# Reshaping a nanobody against a bacterial four-helix bundle

The target is a bacterial four-helix bundle protein: MSNNIIRDKSYKFALRIVKMYKYIVEEKKEYVLAKQLLRSGTSIGANVEEACAGQSKKDFISKLSIAQKESFETKYWLRLLKDSGIVEQRFVDSMLEDCEELIKIITKILVTTKANVK

The starting nanobody is: QVQLVESGGALVQPGGSLRLSCAASGFTFNDYDMRWYRQAPGKEREWVATIFENSDVTAYEDSVKGRFTISRDDARNTVYLQMNSLKPEDTAVYYCAKDDGDDDFRPRSLSWGQGTQVTVSS

Backbone model:
């Protein structure tokens, strides 16, 4: 149940990140920060998928921990794009909501899974 | 036709509690994330909490974490927001929202209720 939710939500977030990336490149002509956002934002879901494909709880925790780190990095890039004035506040705030939701889900899964590991 | 009707807003003293309800109709309730937002006077509408589709998985904005609890009753097509330890800064119009599942980066495609006023003051 929780693995299905995090896989689905992180993939949907990655799709939104790709669209935001295209907007920043095409409309704002900002390439460097856009690439950083794309890399970290899409890596969340990529690492979630790797975690779910792993053969052990230890591998799952390792990969999901990477996804967690990428979600905090993504939050940083989003904040930077907003505070620098490159991207409209209302667009960034929408993405930050998604990012915060992912952080909360991933963190909860990690805490629960680590409590159950021997 | 999507309809969301919030209720339960009231005037309450600091430290008090309120339970907001959102009655939903016109869609398959279980299939959608449901959210609460709030808008304080002179401020932009801000996200408060989410309860994800077909689950009890929740997420909260930091300032309400530990004080507010979002829940859903799929049999009654209703979302709740239990608000405890209320503070004057929680004063706002609270909105229930249905996430339409849009994958665009722009502000979410959301269906909104009319809002319910929560006022926290002496």
């Amino acid at each position: 149940m929780s693995n299905n939710i995090i896989r689905d939500k992180s993939y949907k977030f990655a799709l939104r990140i790709v669209k935001m990336y295209k907007y920043i490149v095409e409309e704002k002509k900002e390439y460097v920060l856009a690439k950083q956002l794309l890399r970290s934002g899409t890596s969340i879901g990529a690492n979630v998928e790797e975690a779910c494909a792993g053969q052990s709880k230890k591998d799952f925790i390792s990969k999901l921990s990477i996804a967690q780190k990428e979600s905090f990095e993504t939050k940083y890039w989003l904040r930077l794009l907003k505070d620098s004035g490159i991207v409209e506040q209302r667009f960034v705030d929408s993405m930050l909501e998604d990012c915060e939701e992912l952080i909360k889900i991933i963190t909860k899964i990690l805490v629960t899974t680590k409590a159950n590991v021997k | 036709q999507v309809q969301l009707v919030e209720s339960g807003g009231a005037l309450v003293q600091p430290g008090g509690s309120l339970r907001l309800s959102c009655a939903a109709s016109g869609f398959t309730f279980n299939d959608y994330d449901m959210r609460w937002y709030r808008q304080a006077p002179g401020k932009e509408r801000e996200w408060v909490a989410t309860i994800f589709e077909n689950s009890d998985v929740t997420a909260y904005e930091d300032s309400v974490k530990g004080r507010f609890t979002i829940s859903r009753d799929d049999a009654r097509n209703t979302v709740y927001l239990q608000m405890n330890s209320l503070k004057p800064e929680d004063t706002a119009v609270y909105y229930c929202a249905k996430d339409d599942g849009d994958d665009d980066f722009r502000p979410r495609s959301l269906s909104w209720g009319q809002g319910t006023q929560v006022t926290v003051s002496s």

The site is a helical surface mixing charged residues, including target Lys9, Arg16, Glu97, Asp98 and Glu101, with hydrophobic ones such as Met20, Phe91 and Ile105. Numbering runs sequentially along each chain, not by an antibody scheme.

Every structure and outcome here is a computed prediction, with no measured affinity behind it. Each variant makes substitutions in the running best, initially the starting nanobody, and is compared with it. Residues belong to the binder unless identified as the target's.

## 1. What do Ala59 to Gly, Asp103 to Trp and Arg108 to Gly do?

The variant ranks lower, with no reliable pose. Previously, Ala59 sits against target Glu101 and Lys104, Asp103 pairs with target Lys19, and Arg108 bridges target Glu97 and Asp98. Losing those salt bridges may contribute, though the three effects cannot be separated.

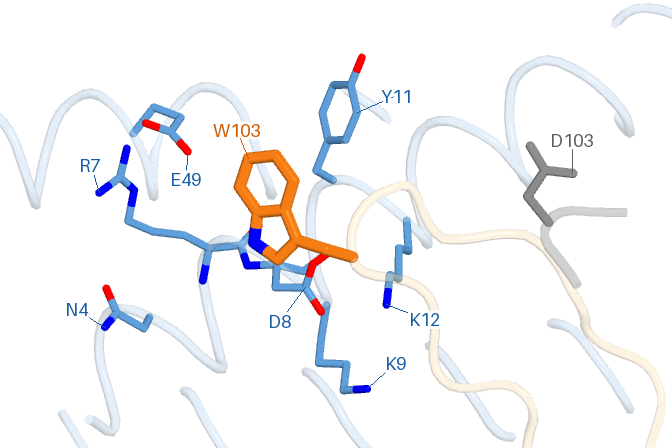
Asp103 to Trp overlaid on the earlier pose near target Asp8, Tyr11 and Lys12, with the old side chain gray, the new orange and target residues blue. Here and below, any dashes link polar atoms that lie close in one sampled model; a bond that most other predictions lack is treated as absent in the text.

## 2. What about Asp33 to Phe with Glu53 to Phe?

The pair is predicted to diminish binding, and the binder's placement becomes uncertain. Replacing Glu53 in CDR2 removes a like charge near target Asp8, but replacing Asp33 in CDR1 sacrifices a salt bridge to target Lys9. Two rings may suit this charged patch poorly.

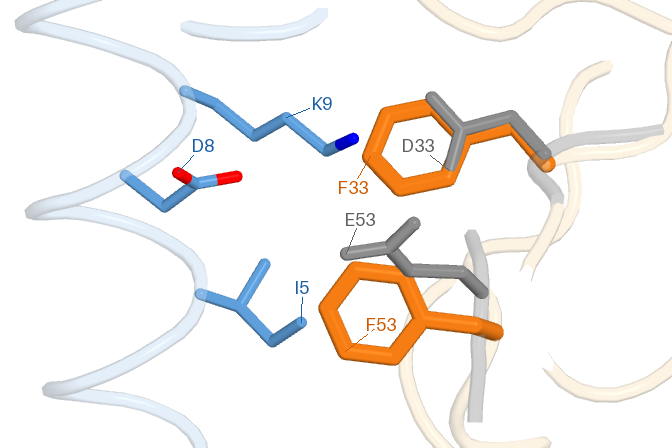
Asp33 to Phe and Glu53 to Phe on the earlier pose, beside target Ile5, Asp8 and Lys9.

## 3. How does Phe52 to Trp fare?

Predicted affinity rises sharply, making this the running best. In CDR2, Phe52 rests against target Lys9, Glu101 and Ile105. Tryptophan also reaches target Ile5, Ile6 and Leu102, and hydrogen-bonds to the glutamate. Its larger ring probably fills the hydrophobic patch better while offering an NH to the acidic rim. Next door, Glu53 gains salt bridges to target Lys9 and Lys12.

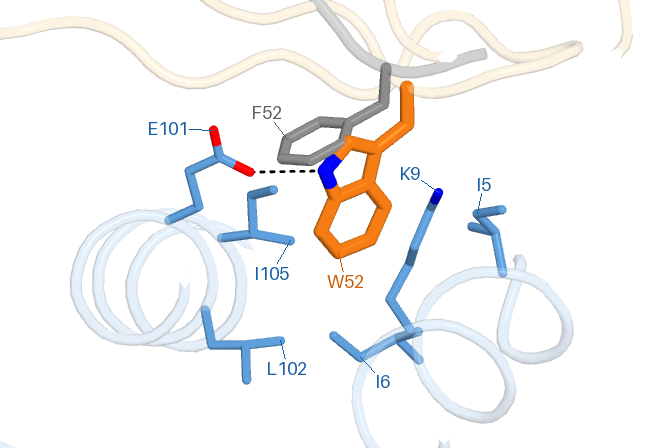
Phe52 to Trp among target Ile5, Ile6, Lys9, Glu101, Leu102 and Ile105.

## 4. Does Asp99 to Glu matter?

The predicted effect is strongly negative, and no dependable pose emerges. Asp99 in CDR3 has no steady target contact to lose, so contacts do not explain the result.

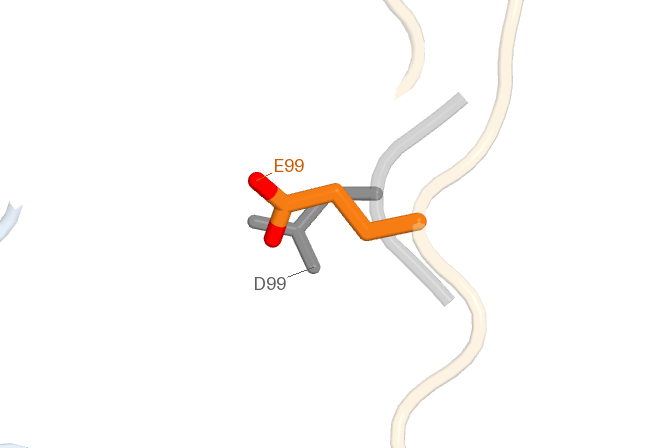
Asp99 to Glu, with no target residue close enough to draw.

## 5. What happens with Asp99 to Glu, Arg106 to Phe and Leu110 to Gln?

The modelled interface improves, and all three CDR3 substitutions carry forward. Arg106 touches target Phe91 and makes backbone hydrogen bonds to target Arg16 and Ser94. Phe106 instead nestles among target Met20, Tyr23, Phe91 and Met95, a natural setting for an aromatic ring.

Glu99 makes no steady contact, Gln110 only grazes target Glu97, and Asp103 loses its salt bridge. The new packing plausibly helps, but no variant isolates it.

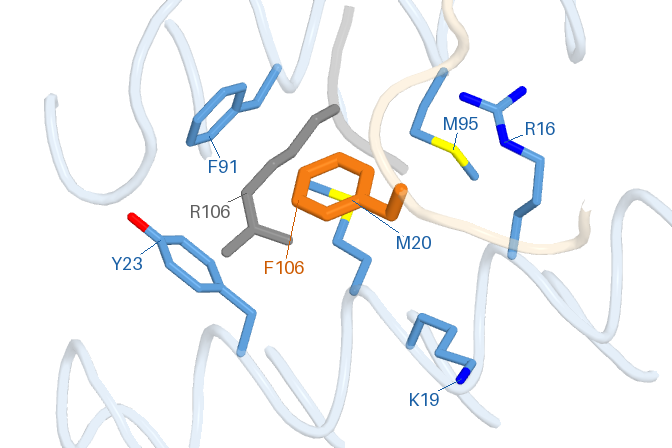
Arg106 to Phe beside target Met20, Tyr23, Phe91 and Met95.

## 6. What does Glu53 to Asp change?

The ranking is essentially level, so Glu53 stays. The shorter acid gives up packing against target Lys9 but keeps the salt bridge, suggesting that charge matters more than length here.

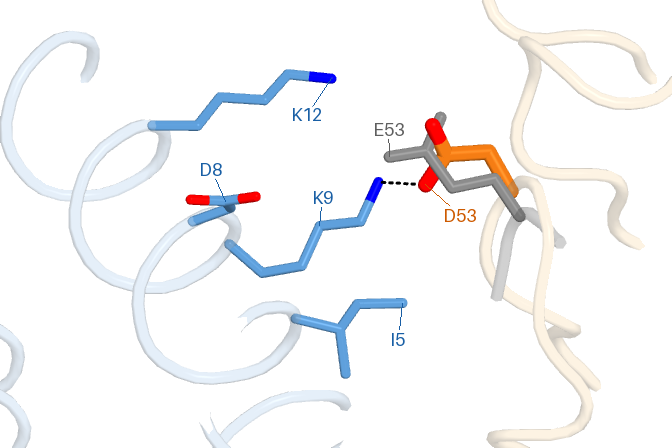
Glu53 to Asp near target Asp8, Lys9 and Lys12.

## 7. How do Arg35 to Pro, Phe106 to Ile and Gln110 to Leu combine?

Predicted affinity falls steeply, leaving no trustworthy pose. Proline cannot reproduce the salt bridge from Arg35 in CDR1 to target Glu101, and may distort the strand. Isoleucine removes the ring lying against target Tyr23 and Phe91, while Gln110 has little contact to lose.

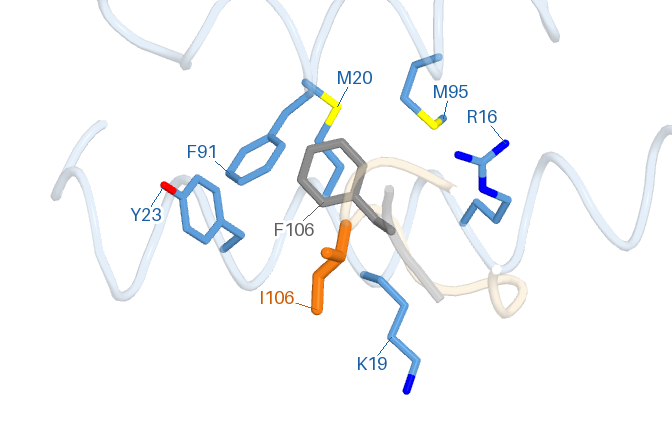
Phe106 to Ile on the earlier pose, near target Met20, Tyr23 and Phe91.

## 8. What follows from Asp33 to Glu, Glu53 to Ser and Phe105 to Glu?

This variant ranks far lower and cannot be placed confidently. It alters both acids that pair with target Lys9, lengthening one and neutralizing the other. It also puts a charge in place of Phe105, which has a backbone hydrogen bond to target Arg16. Any of these could contribute.

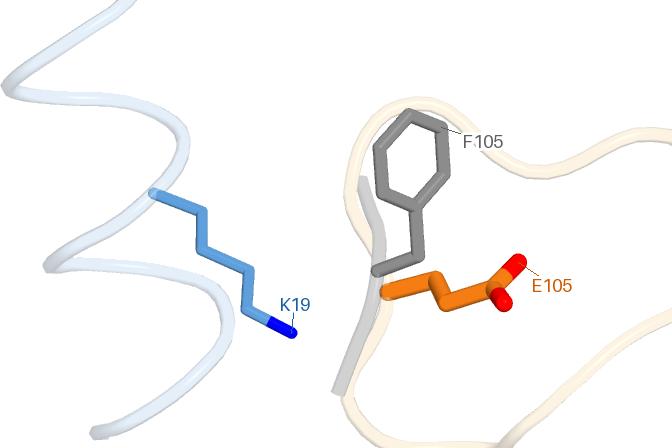
Phe105 to Glu near target Lys19.

## 9. What about Asp33 to Gly, Glu53 to Asp and Asp104 to Leu?

Together they are predicted to diminish binding greatly, with the pose unresolved. Asp53 is tolerated alone, so suspicion falls on the others: glycine removes a salt bridge to target Lys9, and leucine replaces a CDR3 acid resting against target Leu15.

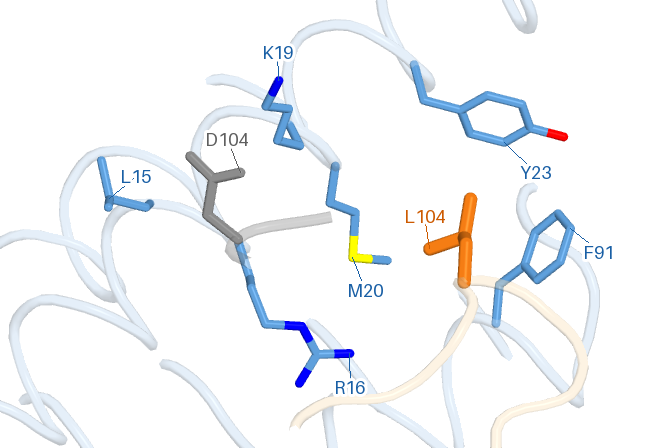
Asp104 to Leu on the earlier pose, near target Leu15, Arg16 and Lys19.

## 10. What does Trp52 to Phe do?

The modelled interface deteriorates. Phenylalanine touches target Ile5, Lys9 and Glu101 but misses target Ile6, Leu102 and Ile105, consistent with this patch preferring the larger ring.

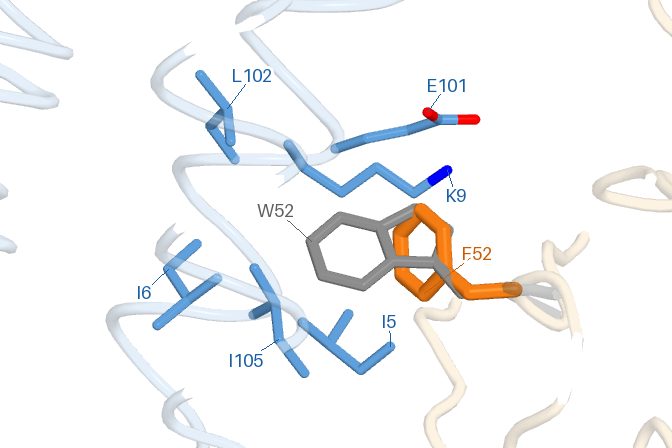
Trp52 to Phe among target Ile5, Ile6, Leu102 and Ile105.

## 11. How do Arg35 to Gly, Glu53 to Leu and Arg108 to Lys fare?

Their predicted effect is heavily negative, and the binding geometry is uncertain. The first two remove salt bridges to target Glu101 and Lys9. Lys108 keeps its charge but may not span target Glu97 and Asp98 as arginine's broad tip does.

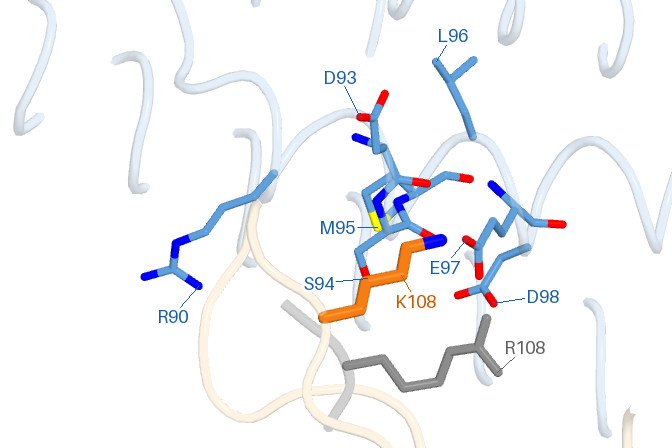
Arg108 to Lys on the earlier pose, near target Ser94, Glu97 and Asp98.

## 12. What comes of Arg35 to Gln, Asp104 to Ser and Phe106 to Tyr?

The variant ranks much lower, without a reliable pose. Glutamine lacks the charge that pairs with target Glu101, serine shortens the side chain beside target Leu15, and tyrosine brings a hydroxyl to a largely hydrophobic patch. Every variant replacing Arg35 fares badly, though always alongside other substitutions.

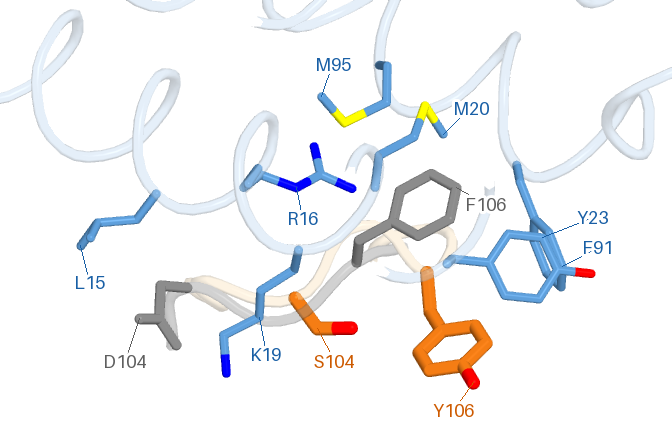
Phe106 to Tyr and Asp104 to Ser near target Leu15, Met20, Tyr23 and Phe91.

## 13. What does Asp103 to Tyr change?

It is predicted to boost binding and joins the running best. Asp103 has no steady contact at this stage, whereas tyrosine lies against target Lys12 and Leu15. Its ring probably covers the leucine and the hydrocarbon stem of the lysine.

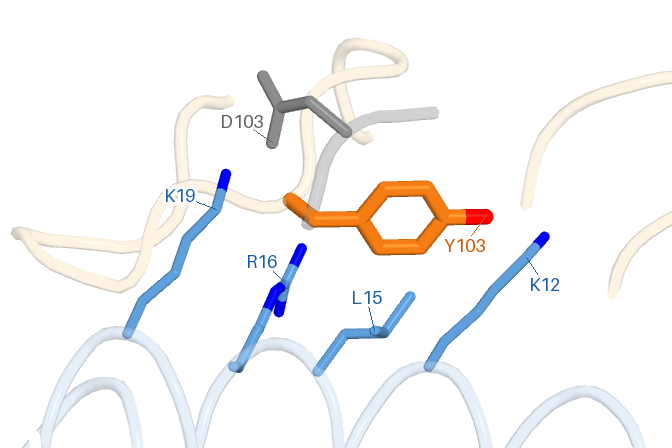
Asp103 to Tyr beside target Lys12, Leu15, Arg16 and Lys19.

## 14. Does Asp104 to Thr matter?

Predicted affinity holds about steady, and Asp104 stays. Aspartate now only brushes target Arg16 and Lys19, and threonine only the latter, so little seems to be at stake.

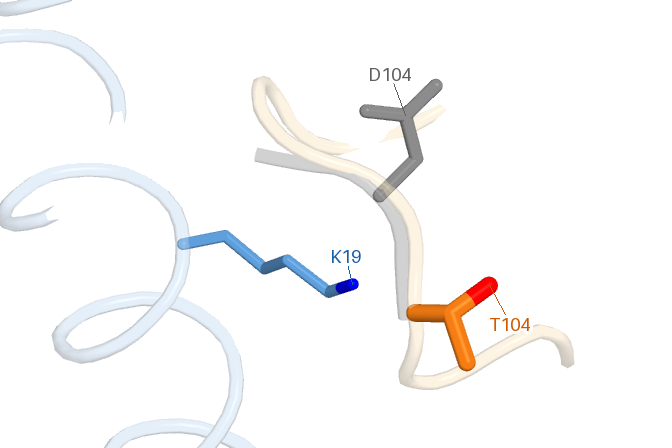
Asp104 to Thr near target Lys19, with the old binder laid onto the new pose.

## 15. How does Trp52 to Phe fare with Tyr103 present?

It ranks lower here too. Phenylalanine keeps contact with target Ile105 this time but again loses target Ile6 and Leu102. That shared loss points to these two residues as a source of tryptophan's advantage.

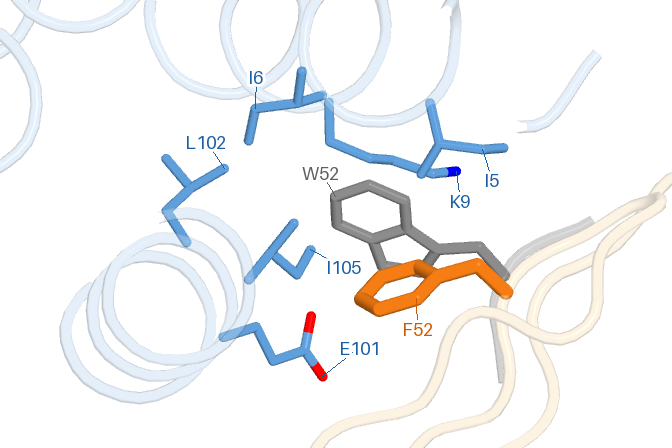
Trp52 to Phe beside target Ile6, Lys9, Leu102 and Ile105.

## 16. What happens with Trp52 to Gln, Ala59 to Met and Pro107 to Gln?

Predicted affinity falls sharply, and no clear pose remains. Gln52 cannot match tryptophan's broad hydrophobic face, and methionine may crowd alanine's place against target Lys104 and Ile105. CDR3 also loses the proline that touches target Phe91. Their individual costs are unknown.

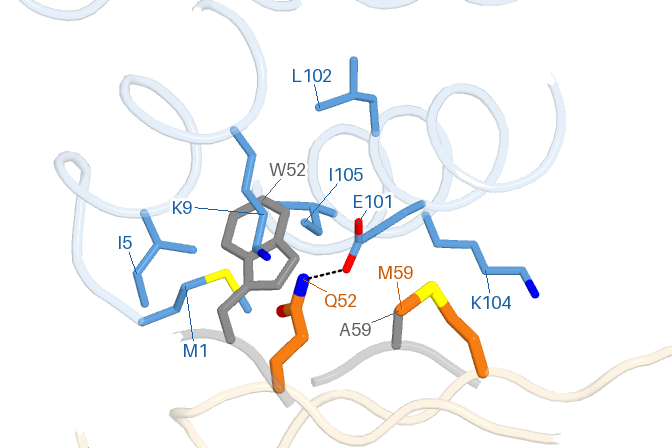
Trp52 to Gln and Ala59 to Met near target Ile5, Lys9, Lys104 and Ile105.

## 17. What about Phe29 to Val with Ser109 to Thr?

The predicted effect is positive, and both are kept. Neither position 29 in CDR1 nor 109 in CDR3 steadily touches the target before or after, so direct contacts leave the gain unexplained.

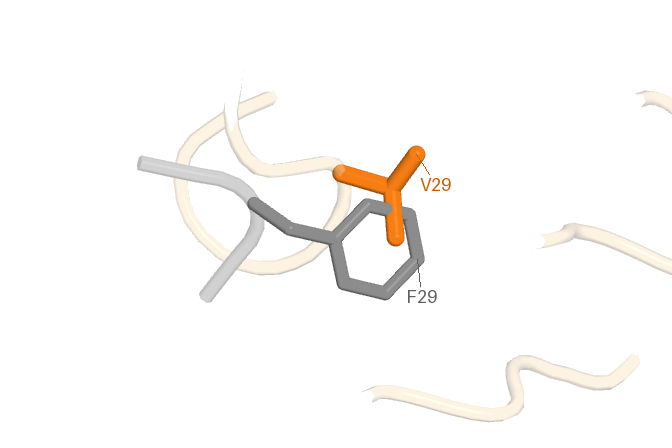
Phe29 to Val, with no target residue close enough to draw.

## 18. What does Pro107 to Gly do?

The modelled interface deteriorates. Proline presses against target Phe91, while glycine merely skims target Arg16 and Ser94. Phe106 also loses target Met95, and Glu99 loses a salt bridge it has by now formed with target Arg16. Proline's rigidity may therefore help position the surrounding loop.

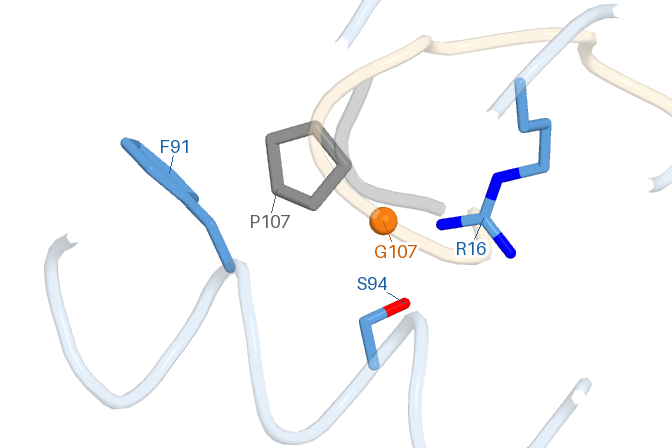
Pro107 to Gly near target Arg16, Phe91 and Ser94.

## What this target wants

The overall best is variant 17, which ranks far above the start and carries Val29, Trp52, Glu99, Tyr103, Phe106, Thr109 and Gln110: QVQLVESGGALVQPGGSLRLSCAASGFTVNDYDMRWYRQAPGKEREWVATIWENSDVTAYEDSVKGRFTISRDDARNTVYLQMNSLKPEDTAVYYCAKEDGDYDFFPRTQSWGQGTQVTVSS

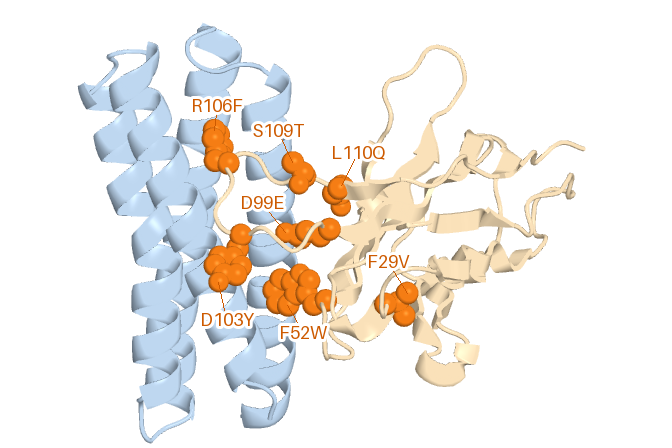
The final complex, with the target pale blue, the binder pale orange and side chains that differ from the start as orange spheres.

The predictions favor aromatic rings on two hydrophobic patches. Trp52, against target Ile5, Ile6, Leu102 and Ile105, has the clearest support. Phe106 covers target Met20, Tyr23, Phe91 and Met95 with a rigid Pro107 beside it, although its own contribution is never isolated. Tyrosine is also favored at 103, even though its packing is not a steady feature of the final model.

Around these rings, the predictions favor complementary charges: acids at 33 and 53 for target Lys9, Arg35 for target Glu101, and Arg108 for target Glu97 and Asp98. That evidence comes mostly from combined substitutions. Glu99 pairs with target Arg16 in the final model but depends on context, ranking far lower when introduced alone.

Aspartate at 53 and threonine at 104 are tolerated. The predictions argue against shrinking Trp52, swapping Pro107 for glycine, or stripping away the salt bridges around the hydrophobic patches.